# Antibody Fv substitutions against a MerR family regulator

The target is a MerR family transcriptional regulator from Bacillales, possibly a single domain of it: MFRIGDFSKLAQISVRMLRHYDKLALIKPVKIDATTGYRYYEARQLEDVERIRELQSMGFSLKEIKWIFEQSDEKQALFFAL

The starting Fv, with heavy (H:) and light (L:) chains each numbered sequentially: VH: QVQLVQSGAEVKKPGSSVKVSCKASGGTSDDYGVSWVRQAPGQGLEWMGWIHILDGRTNYAQKFQGRVIITADESSNTAYMELNSLKSEDTAVYYCAKRREVPLEDLLHQPGLALDIWGQGTMVTVSS VL: DIVLTQTPLSLPVSLGDQASISCRSSQSLVNSRGNTYLHWYLQKPGQSPKLLIYKVSNRASGVPDRFSGSGSGTDFTLKISRVEAEDLGVYFCSQNRDPASATFGAGTKLELK

Co-folded model of the target and the binder:
């Protein structure tokens, strides 16, 4: 597991953007320590960042991307083939 | 719908700088890219650069590298283009432009990164 | 940089004529996923450019069907089947094959004979 700062460096995305992804429920920390409040991420979530950035490169906004991720796997695949 | 509103016309002397603002209003988007494009009188369109409003990532055309600084204030949905060391050939209309938002049901057919929404343009005149 | 070369630079027409404008790219405009990001704009005097055609052949909202785009790779064409007075102005092709990067052609002025 990675704290948000370490995950930010690995994903090459700002801490501010990770907090924004959390707020939009696009990528949420896998654990928030009940005592310290520290937010933790996993390496598998690096793929989630890459998927968001891929859709952004096609011109989609984060709101649109959130809607896309709510669709069936089949429909999501159509967007990634654009 | 989304509108891009730019700051007013400016008259500048050679060697000075200009900073043009571009504010997005009326949309539902929480992130987007903004391009800056200029047009000298009687001339074609020149792409100057791009910024992603939320994360501040930029890309500049090679011609303007070192003279242009594009910034954003995410809290006000405003992008800025600053051009330094002005010369008479920098006299132009400066546009900001972005992708149009589409209804979610039409999302597979949205225009991608094509510039569908244009600001009104800002005339910058450089003369002594 | 990807260079777009438009021909002709000036295209005199009579109303009702067919018109054809070419845009040739110095590099393929097909991206890594097989999509081609070539667009066409019309700028009328005193106005901001307006998007006509995106991704080679897709008409933007409100664009009449007398406008059509075609082409592939490096060679693209905009056609107007019957020129009307509101079609006069300068046409630009543009590309954004790579994200956050664009170039424009020099423009083609569609004008009355």
């Amino acid at each position: 597991m990675f704290r948000i700062g370490d995950f930010s460096k690995l994903a090459q995305i700002s801490v501010r953007m990770l907090r924004h992804y959390d707020k939009l429920a696009l990528i949420k920390p896998v654990k928030i320590d009940a005592t310290t409040g520290y937010r933790y991420y996993e390496a598998r979530q690096l793929e989630d960042v890459e998927r968001i950035r891929e859709l952004q490169s096609m011109g989609f906004s984060l709101k649109e991307i959130k809607w896309i991720f709510e669709q069936s796997d089949e429909k999501q695949a159509l967007f990634f083939a654009l | 719908q989304v509108q891009l509103v730019q700051s007013g016309a400016e008259v500048k002397k050679p060697g000075s700088s200009v900073k043009v603002s571009c504010k997005a209003s009326g949309g539902t988007s929480d992130d987007y890219g903004v391009s800056w494009v200029r047009q000298a009188p009687g001339q074609g369109l020149e792409w100057m650069g791009w910024i992603h409003i939320l994360d501040g990532r930029t890309n500049y055309a090679q011609k303007f590298q070192g003279r242009v600084i594009i910034t954003a204030d995410e809290s006000s949905n405003t992008a800025y283009m600053e051009l330094n060391s002005l010369k008479s050939e920098d006299t132009a209309v400066y546009y900001c432009a972005k992708r149009r938002e589409v209804p979610l049901e039409d999302l597979l057919h949205q225009p991608g990164l094509a510039l569908d929404i244009w600001g009104q343009g800002t005339m910058v005149t450089v003369s002594s | 940089d990807i260079v777009l070369t438009q021909t002709p630079l000036s295209l005199p027409v009579s109303l009702g004529d067919q018109a054809s404008i070419s845009c040739r790219s110095s590099q393929s405009l097909v991206n890594s996923r097989g999509n081609t990001y070539l667009h066409w704009y019309l700028q009328k005097p005193g106005q901001s450019p307006k998007l006509l055609i995106y991704k080679v052949s897709n008409r933007a909202s409100g664009v009449p069907d007398r406008f059509s785009g075609s082409g592939s790779g490096t060679d693209f064409t905009l056609k107007i089947s019957r020129v009307e007075a509101e079609d006069l102005g300068v046409y630009f092709c543009s590309q954004n094959r790579d994200p956050a990067s664009a170039t424009f052609g020099a423009g083609t002025k569609l004008e009355l004979k």

All structures and binding outcomes here are predictions from modeled interfaces, not measurements.

## H:Leu104 to Trp and H:Gly112 to Val

In CDR-H3, H:Leu104 rests against target Glu64 and Trp67, while H:Gly112 grazes Met58 (unprefixed residues are always the target's). The predicted effect is negative. The variant cannot be placed reliably, so its contacts are unknown. Both substitutions add bulk, and either might crowd the loop.

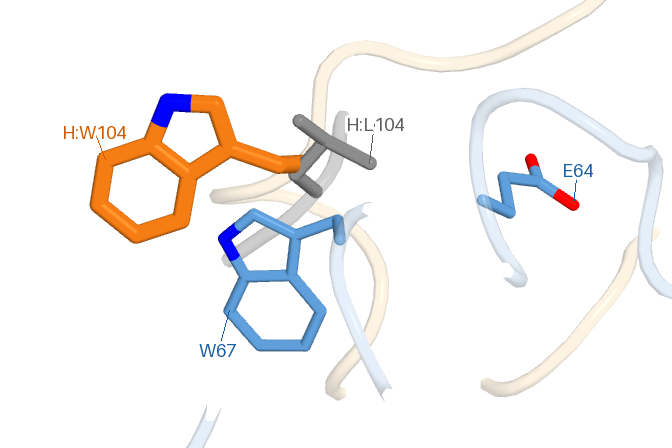
H:Leu104 to Trp beside Glu64 and Trp67, with the old side chain gray, the new one orange and target residues blue. Here and below, any dashes link polar atoms that lie close in one sampled model; the text follows the consensus of the predictions, so the two can differ.

## H:Leu104 to Ile and L:Asn35 to Ile

This variant changes the same leucine, along with L:Asn35 in CDR-L1, which contacts Leu82. Here too the predicted effect is negative, and the pose is uncertain. Isoleucine branches closer to the backbone than leucine and may fit differently, but the lost asparagine could equally be responsible.

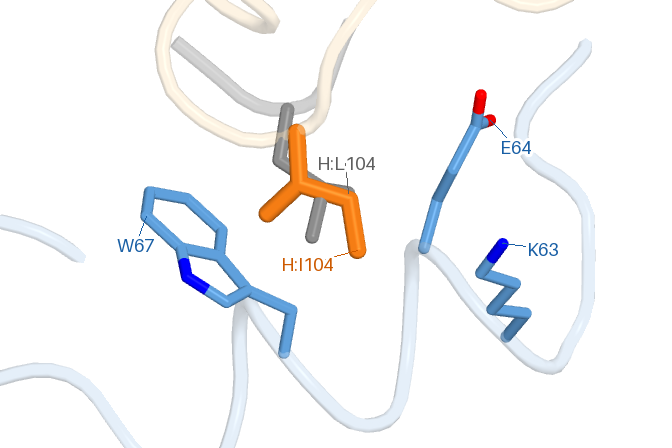
H:Leu104 to Ile near Lys63, Glu64 and Trp67.

## H:Arg99 to Gln and L:Arg33 to Met

H:Arg99 in CDR-H3 forms a salt bridge with Glu64 and hydrogen-bonds to the Gly59 backbone. L:Arg33 in CDR-L1 pairs with Glu54. Replacing both has a strongly negative predicted effect. No dependable pose emerges, plausibly because neutral side chains cannot sustain either charge pair.

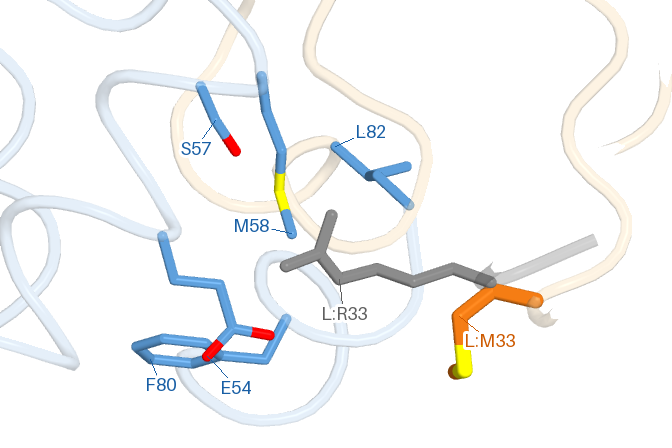
L:Arg33 to Met, overlaid on the earlier pose, near Glu54, Met58 and Leu82.

## H:Arg99 to Lys and H:Leu107 to Ala

The Glu64 partner changes again, together with H:Leu107, which nestles among Phe60, Glu64, Trp67, Ile68 and Phe79. The predicted effect is strongly negative, with no trustworthy placement. Lysine keeps the charge but lacks arginine's broad hydrogen-bonding head, while alanine would leave a largely hydrophobic pocket unfilled. Either loss could matter.

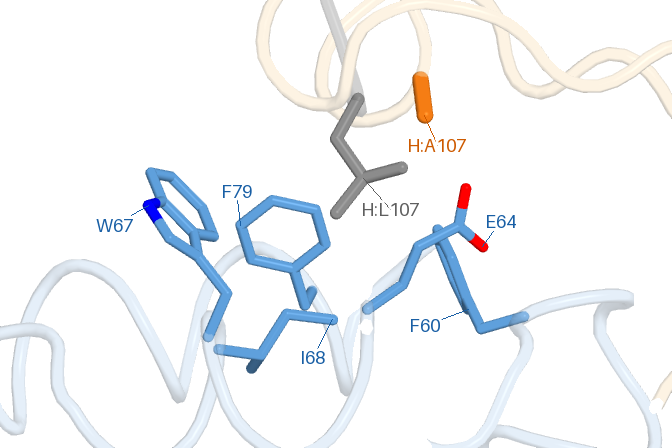
H:Leu107 to Ala amid Phe60, Trp67, Ile68 and Phe79.

## H:Asp30 to Trp and L:Tyr37 to Ile

H:Asp30 in CDR-H1 has no consistent contact, and L:Tyr37 in CDR-L1 only brushes Leu82. The predicted effect is neutral, so the starting Fv remains the working design. Neither replacement engages the target steadily, and a large hydrophobic side chain probably offers little without a surface to cover.

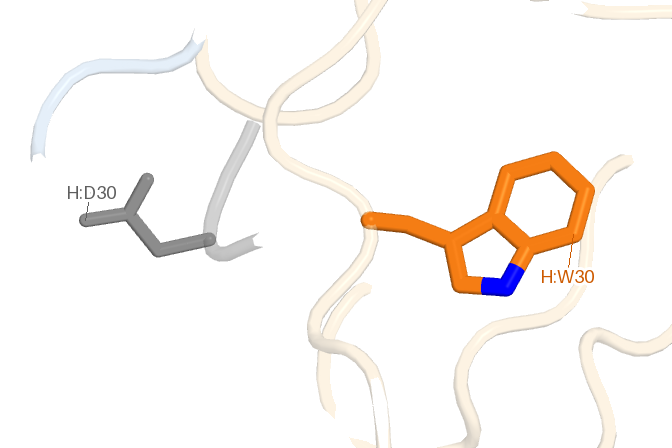
H:Asp30 to Trp, with the old binder overlaid on the new pose and no target residue close enough to draw.

## H:Asp31 to Tyr and H:Val102 to Leu

H:Asp31 in CDR-H1 sits against Ser61 and Leu62 and hydrogen-bonds to the Leu62 backbone. H:Val102 in CDR-H3 skims Glu64. Together the substitutions have a negative predicted effect, and the binding geometry becomes unclear. A tyrosine ring may be too large for a spot where a short polar residue meets the backbone.

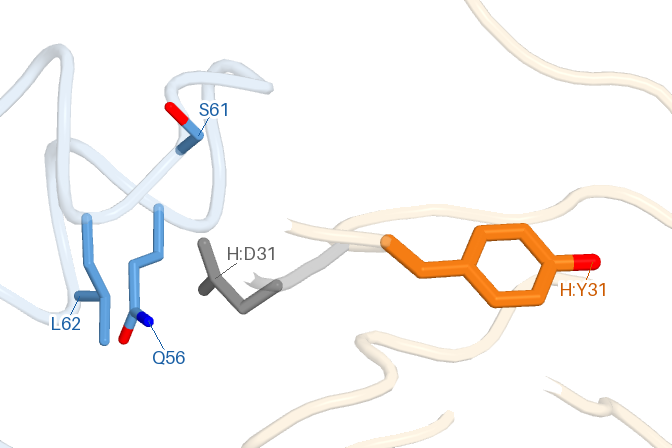
H:Asp31 to Tyr near Gln56, Ser61 and Leu62.

## H:Ser29 to Ile and H:Leu54 to Ile

H:Ser29 in CDR-H1 lightly touches Ser61. H:Leu54 in CDR-H2 contacts Met17, His20 and Leu62, and its backbone hydrogen-bonds to Arg16. The predicted effect is neutral, and neither substitution is kept.

H:Ile29 finds no steady partner, while H:Ile54 retains everything except Leu62. Elsewhere, H:Leu107 loses Ile68, and H:Arg57 no longer sits near the like-charged Arg53. These small losses and reliefs may cancel.

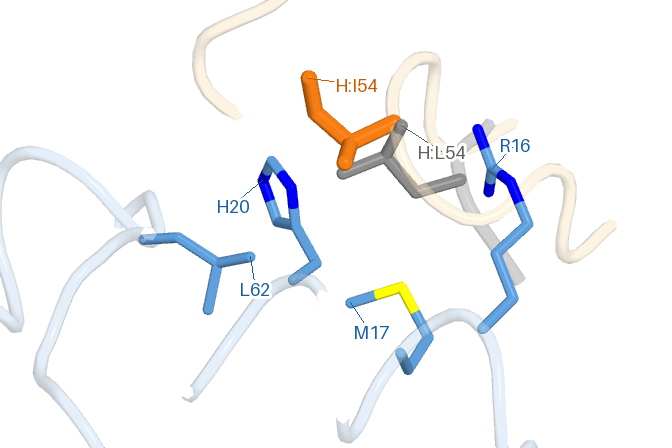
H:Leu54 to Ile near Arg16, Met17, His20 and Leu62.

## H:His52 to Tyr and L:Tyr37 to Phe

H:His52 in CDR-H2 makes marginal contact with Gln56, as L:Tyr37 does with Leu82. Predicted binding is essentially unchanged, and the working design stays. Both new rings settle more firmly against those partners, so closer contact alone seems insufficient.

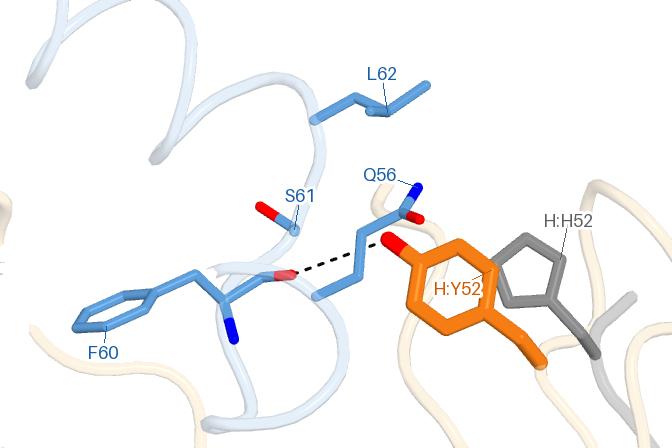
H:His52 to Tyr near Gln56, Phe60, Ser61 and Leu62.

## H:Leu108 to Ile and L:Arg33 to Met

H:Leu108 in CDR-H3 covers Leu78, Phe79 and Leu82, while L:Arg33 bridges to Glu54. The pair is neutral in its predicted effect and is not carried forward.

H:Ile108 and L:Asn35 both lose Leu82, but L:Ser32 hydrogen-bonds to its backbone. L:Met33 lies against Ala77 and Leu78, and L:Pro99 reaches Met58. The Glu54 salt bridge thus looks replaceable, which points toward H:Arg99 to Gln as the likelier source of the earlier large drop.

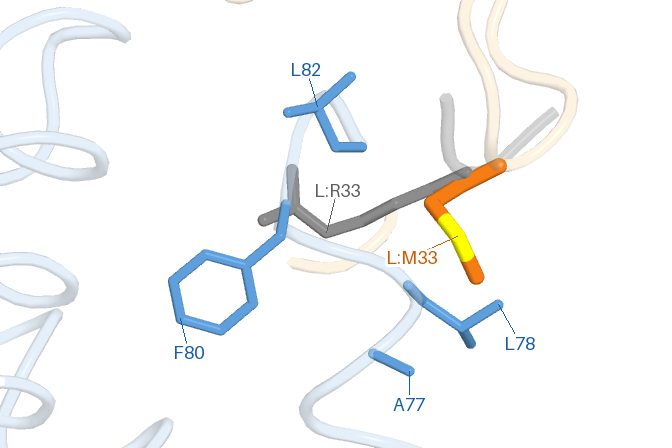
L:Arg33 to Met near Ala77, Leu78 and Leu82, with the old binder overlaid on the new pose.

## H:Asp31 to Ile and H:Leu113 to Glu

H:Asp31 bonds to the Leu62 backbone, and H:Leu113 in CDR-H3 grazes Ser57 and Gly59. The predicted effect is negative, leaving no reliable pose. Isoleucine, like tyrosine, cannot mimic aspartate's carboxylate. Glutamate may also be costly to bury beside an uncharged stretch of the target.

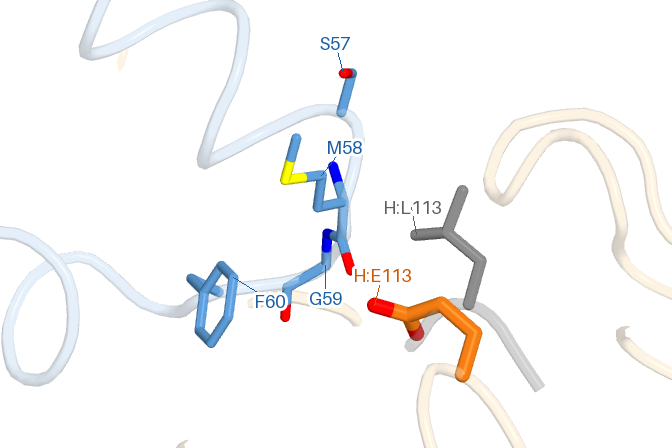
H:Leu113 to Glu near Ser57, Met58, Gly59 and Phe60.

## H:Leu54 to Ile and L:Ala100 to Pro

H:Leu54, which contacts Arg16, Met17, His20 and Leu62, changes alongside L:Ala100, a CDR-L3 residue with no steady contact. The predicted effect is positive, and this becomes the working design.

H:Ile54 keeps only Met17 and its backbone bond to Arg16, and L:Pro100 has no steady partner, so these contacts do not explain the gain. Proline may stiffen the loop helpfully. The isoleucine's earlier neutral showing fits that idea, though neither substitution is tested alone.

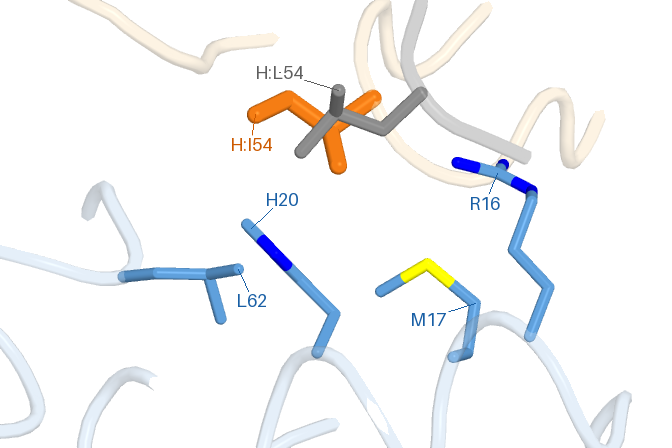
H:Leu54 to Ile beside Arg16, Met17, His20 and Leu62.

## H:Gly112 to Ala and H:Leu113 to Phe

In the working design, H:Gly112 brushes Met58, and H:Leu113 lies against Met58 and Gly59. A neutral predicted effect leaves that design in place. H:Ala112 skims Met58 through Phe60, H:Phe113 keeps only Met58, and H:Gln110 loses Phe60. The added bulk appears to redistribute contact without improving the fit.

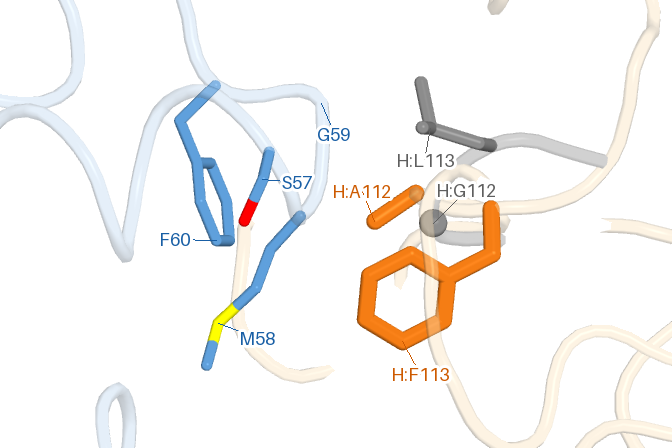
H:Leu113 to Phe and H:Gly112 to Ala along Ser57, Met58, Gly59 and Phe60.

## L:Arg33 to Tyr and L:Pro99 to His

L:Arg33 now bonds to both Glu54 and the Leu82 backbone, while L:Pro99 in CDR-L3 rests on Ser57. The predicted effect is negative.

L:Tyr33 merely brushes Phe80. L:His99 stays on Ser57 and adds a hydrogen bond to its backbone, and H:Leu108 gains Lys75. These gains may not repay the arginine's lost bonds, since tyrosine, unlike methionine earlier, finds no substantial alternative contact.

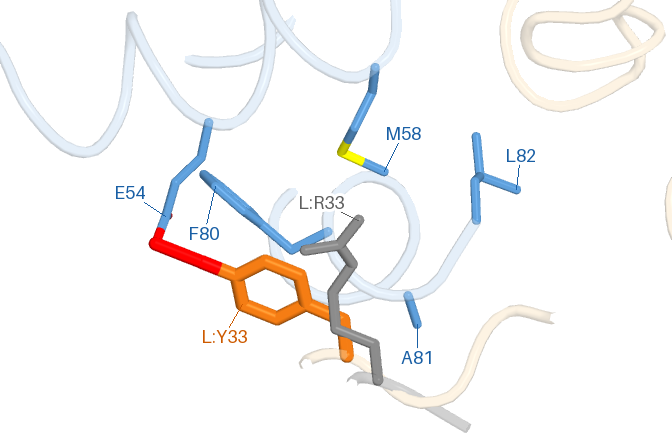
L:Arg33 to Tyr near Glu54, Phe80, Ala81 and Leu82.

## H:Ile54 to Ala and L:Tyr37 to Leu

H:Ile54 contacts Met17 and bonds through its backbone to Arg16. L:Tyr37 now leans on Leu82 and hydrogen-bonds to its backbone. Shrinking both has a positive predicted effect, and both substitutions enter the working design.

H:Ala54 trades its former partners for Leu62, and L:Leu37 only grazes Leu82. Meanwhile L:Pro99 gains Met58 and L:Pro100 gains Ser57. Smaller side chains may let the Fv reseat with CDR-L3 closer to the target.

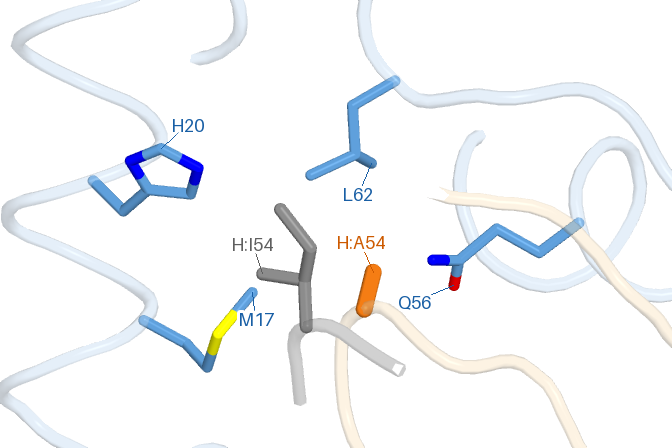
H:Ile54 to Ala near Met17, His20, Gln56 and Leu62.

## L:Arg33 to Asn and L:Pro99 to Leu

By now L:Arg33 lies along Leu78 and Ala81 without its salt bridge, and L:Pro99 touches Met58. The predicted effect is positive, making this the working design.

L:Asn33 hydrogen-bonds to the backbones of Leu78 and Ala81, while L:Leu99 keeps Met58. A short amide suits the exposed carbonyls at a helix end, and leucine suits methionine's nonpolar surface, so either could contribute.

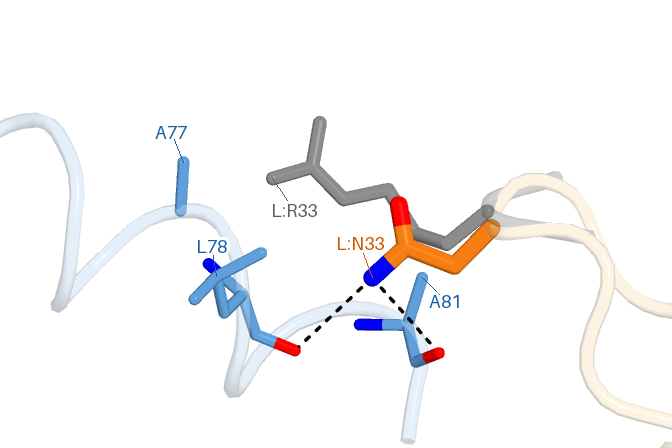
L:Arg33 to Asn near Ala77, Leu78 and Ala81.

## H:Ser29 to Ala and H:Arg57 to Asn

H:Ser29 grazes Ser61. H:Arg57 in CDR-H2 lies against Arg53 despite their like charges, hydrogen-bonding to that residue's backbone and to Ser57. For this variant the predicted effect is negative.

Neither replacement holds a steady contact. H:Leu113 also loses Leu82, and L:Asn31 shifts its bond from the Ala81 backbone to that of Leu82. The arginine's reach and hydrogen bonds probably outweigh its charge repulsion, although the serine substitution may contribute.

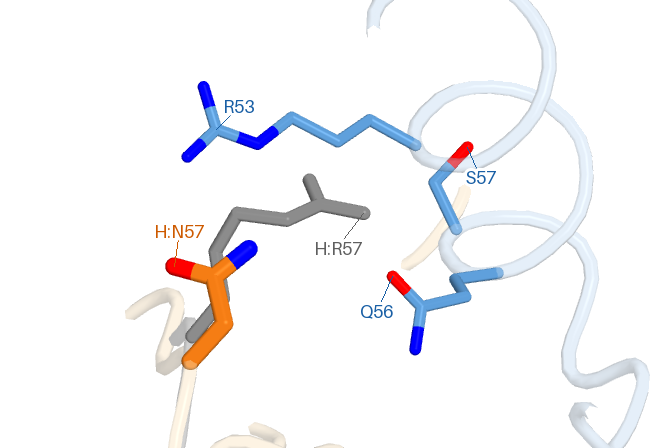
H:Arg57 to Asn near Arg53, Gln56 and Ser57.

## What this target wants from a binder

The best design carries H:Leu54 to Ala, L:Arg33 to Asn, L:Tyr37 to Leu, L:Pro99 to Leu and L:Ala100 to Pro. Its modeled interface is confident, and it is predicted to bind far better than the start.

Its sequence is: VH: QVQLVQSGAEVKKPGSSVKVSCKASGGTSDDYGVSWVRQAPGQGLEWMGWIHIADGRTNYAQKFQGRVIITADESSNTAYMELNSLKSEDTAVYYCAKRREVPLEDLLHQPGLALDIWGQGTMVTVSS VL: DIVLTQTPLSLPVSLGDQASISCRSSQSLVNSNGNTLLHWYLQKPGQSPKLLIYKVSNRASGVPDRFSGSGSGTDFTLKISRVEAEDLGVYFCSQNRDLPSATFGAGTKLELK

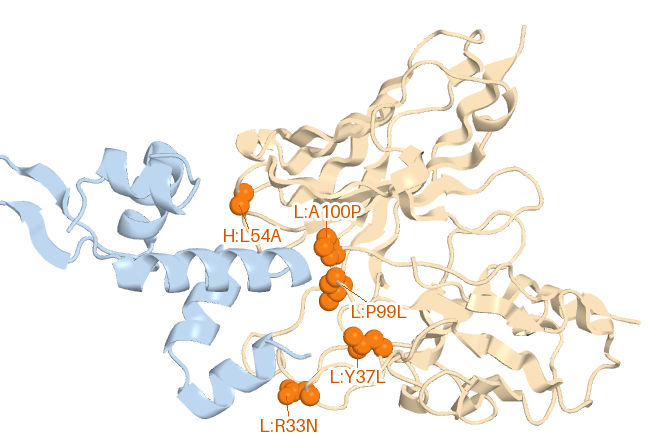
The final complex, with the target pale blue, the binder pale orange and side chains that differ from the start as orange spheres.

Because the substitutions come in pairs, individual preferences remain inferences. The predictions favor an aliphatic CDR-H3 face, with H:Leu104 on Trp67, H:Leu107 among Phe60, Trp67, Ile68 and Phe79, H:Leu108 on Leu78 and Phe79, and H:Leu113 on Met58 and Phe60.

Around that core, they favor polar side chains that meet the target's backbone: H:Arg99 at Gly59, with its salt bridge to Glu64, H:Asp31 at Leu62, and H:Arg57 at Arg53. The asparagines L:Asn31, L:Asn33 and L:Asn35 do the same around Ala81. A small residue at H:54, leucine at L:37, and L:Leu99 and L:Pro100 against Met58 and Ser57 complete the preferred fit.

The predictions argue against replacing H:Arg99, H:Asp31, H:Arg57 or H:Leu104, shrinking H:Leu107, or putting a charge at H:113. Extra aromatic bulk brings no predicted gain in any variant that includes it.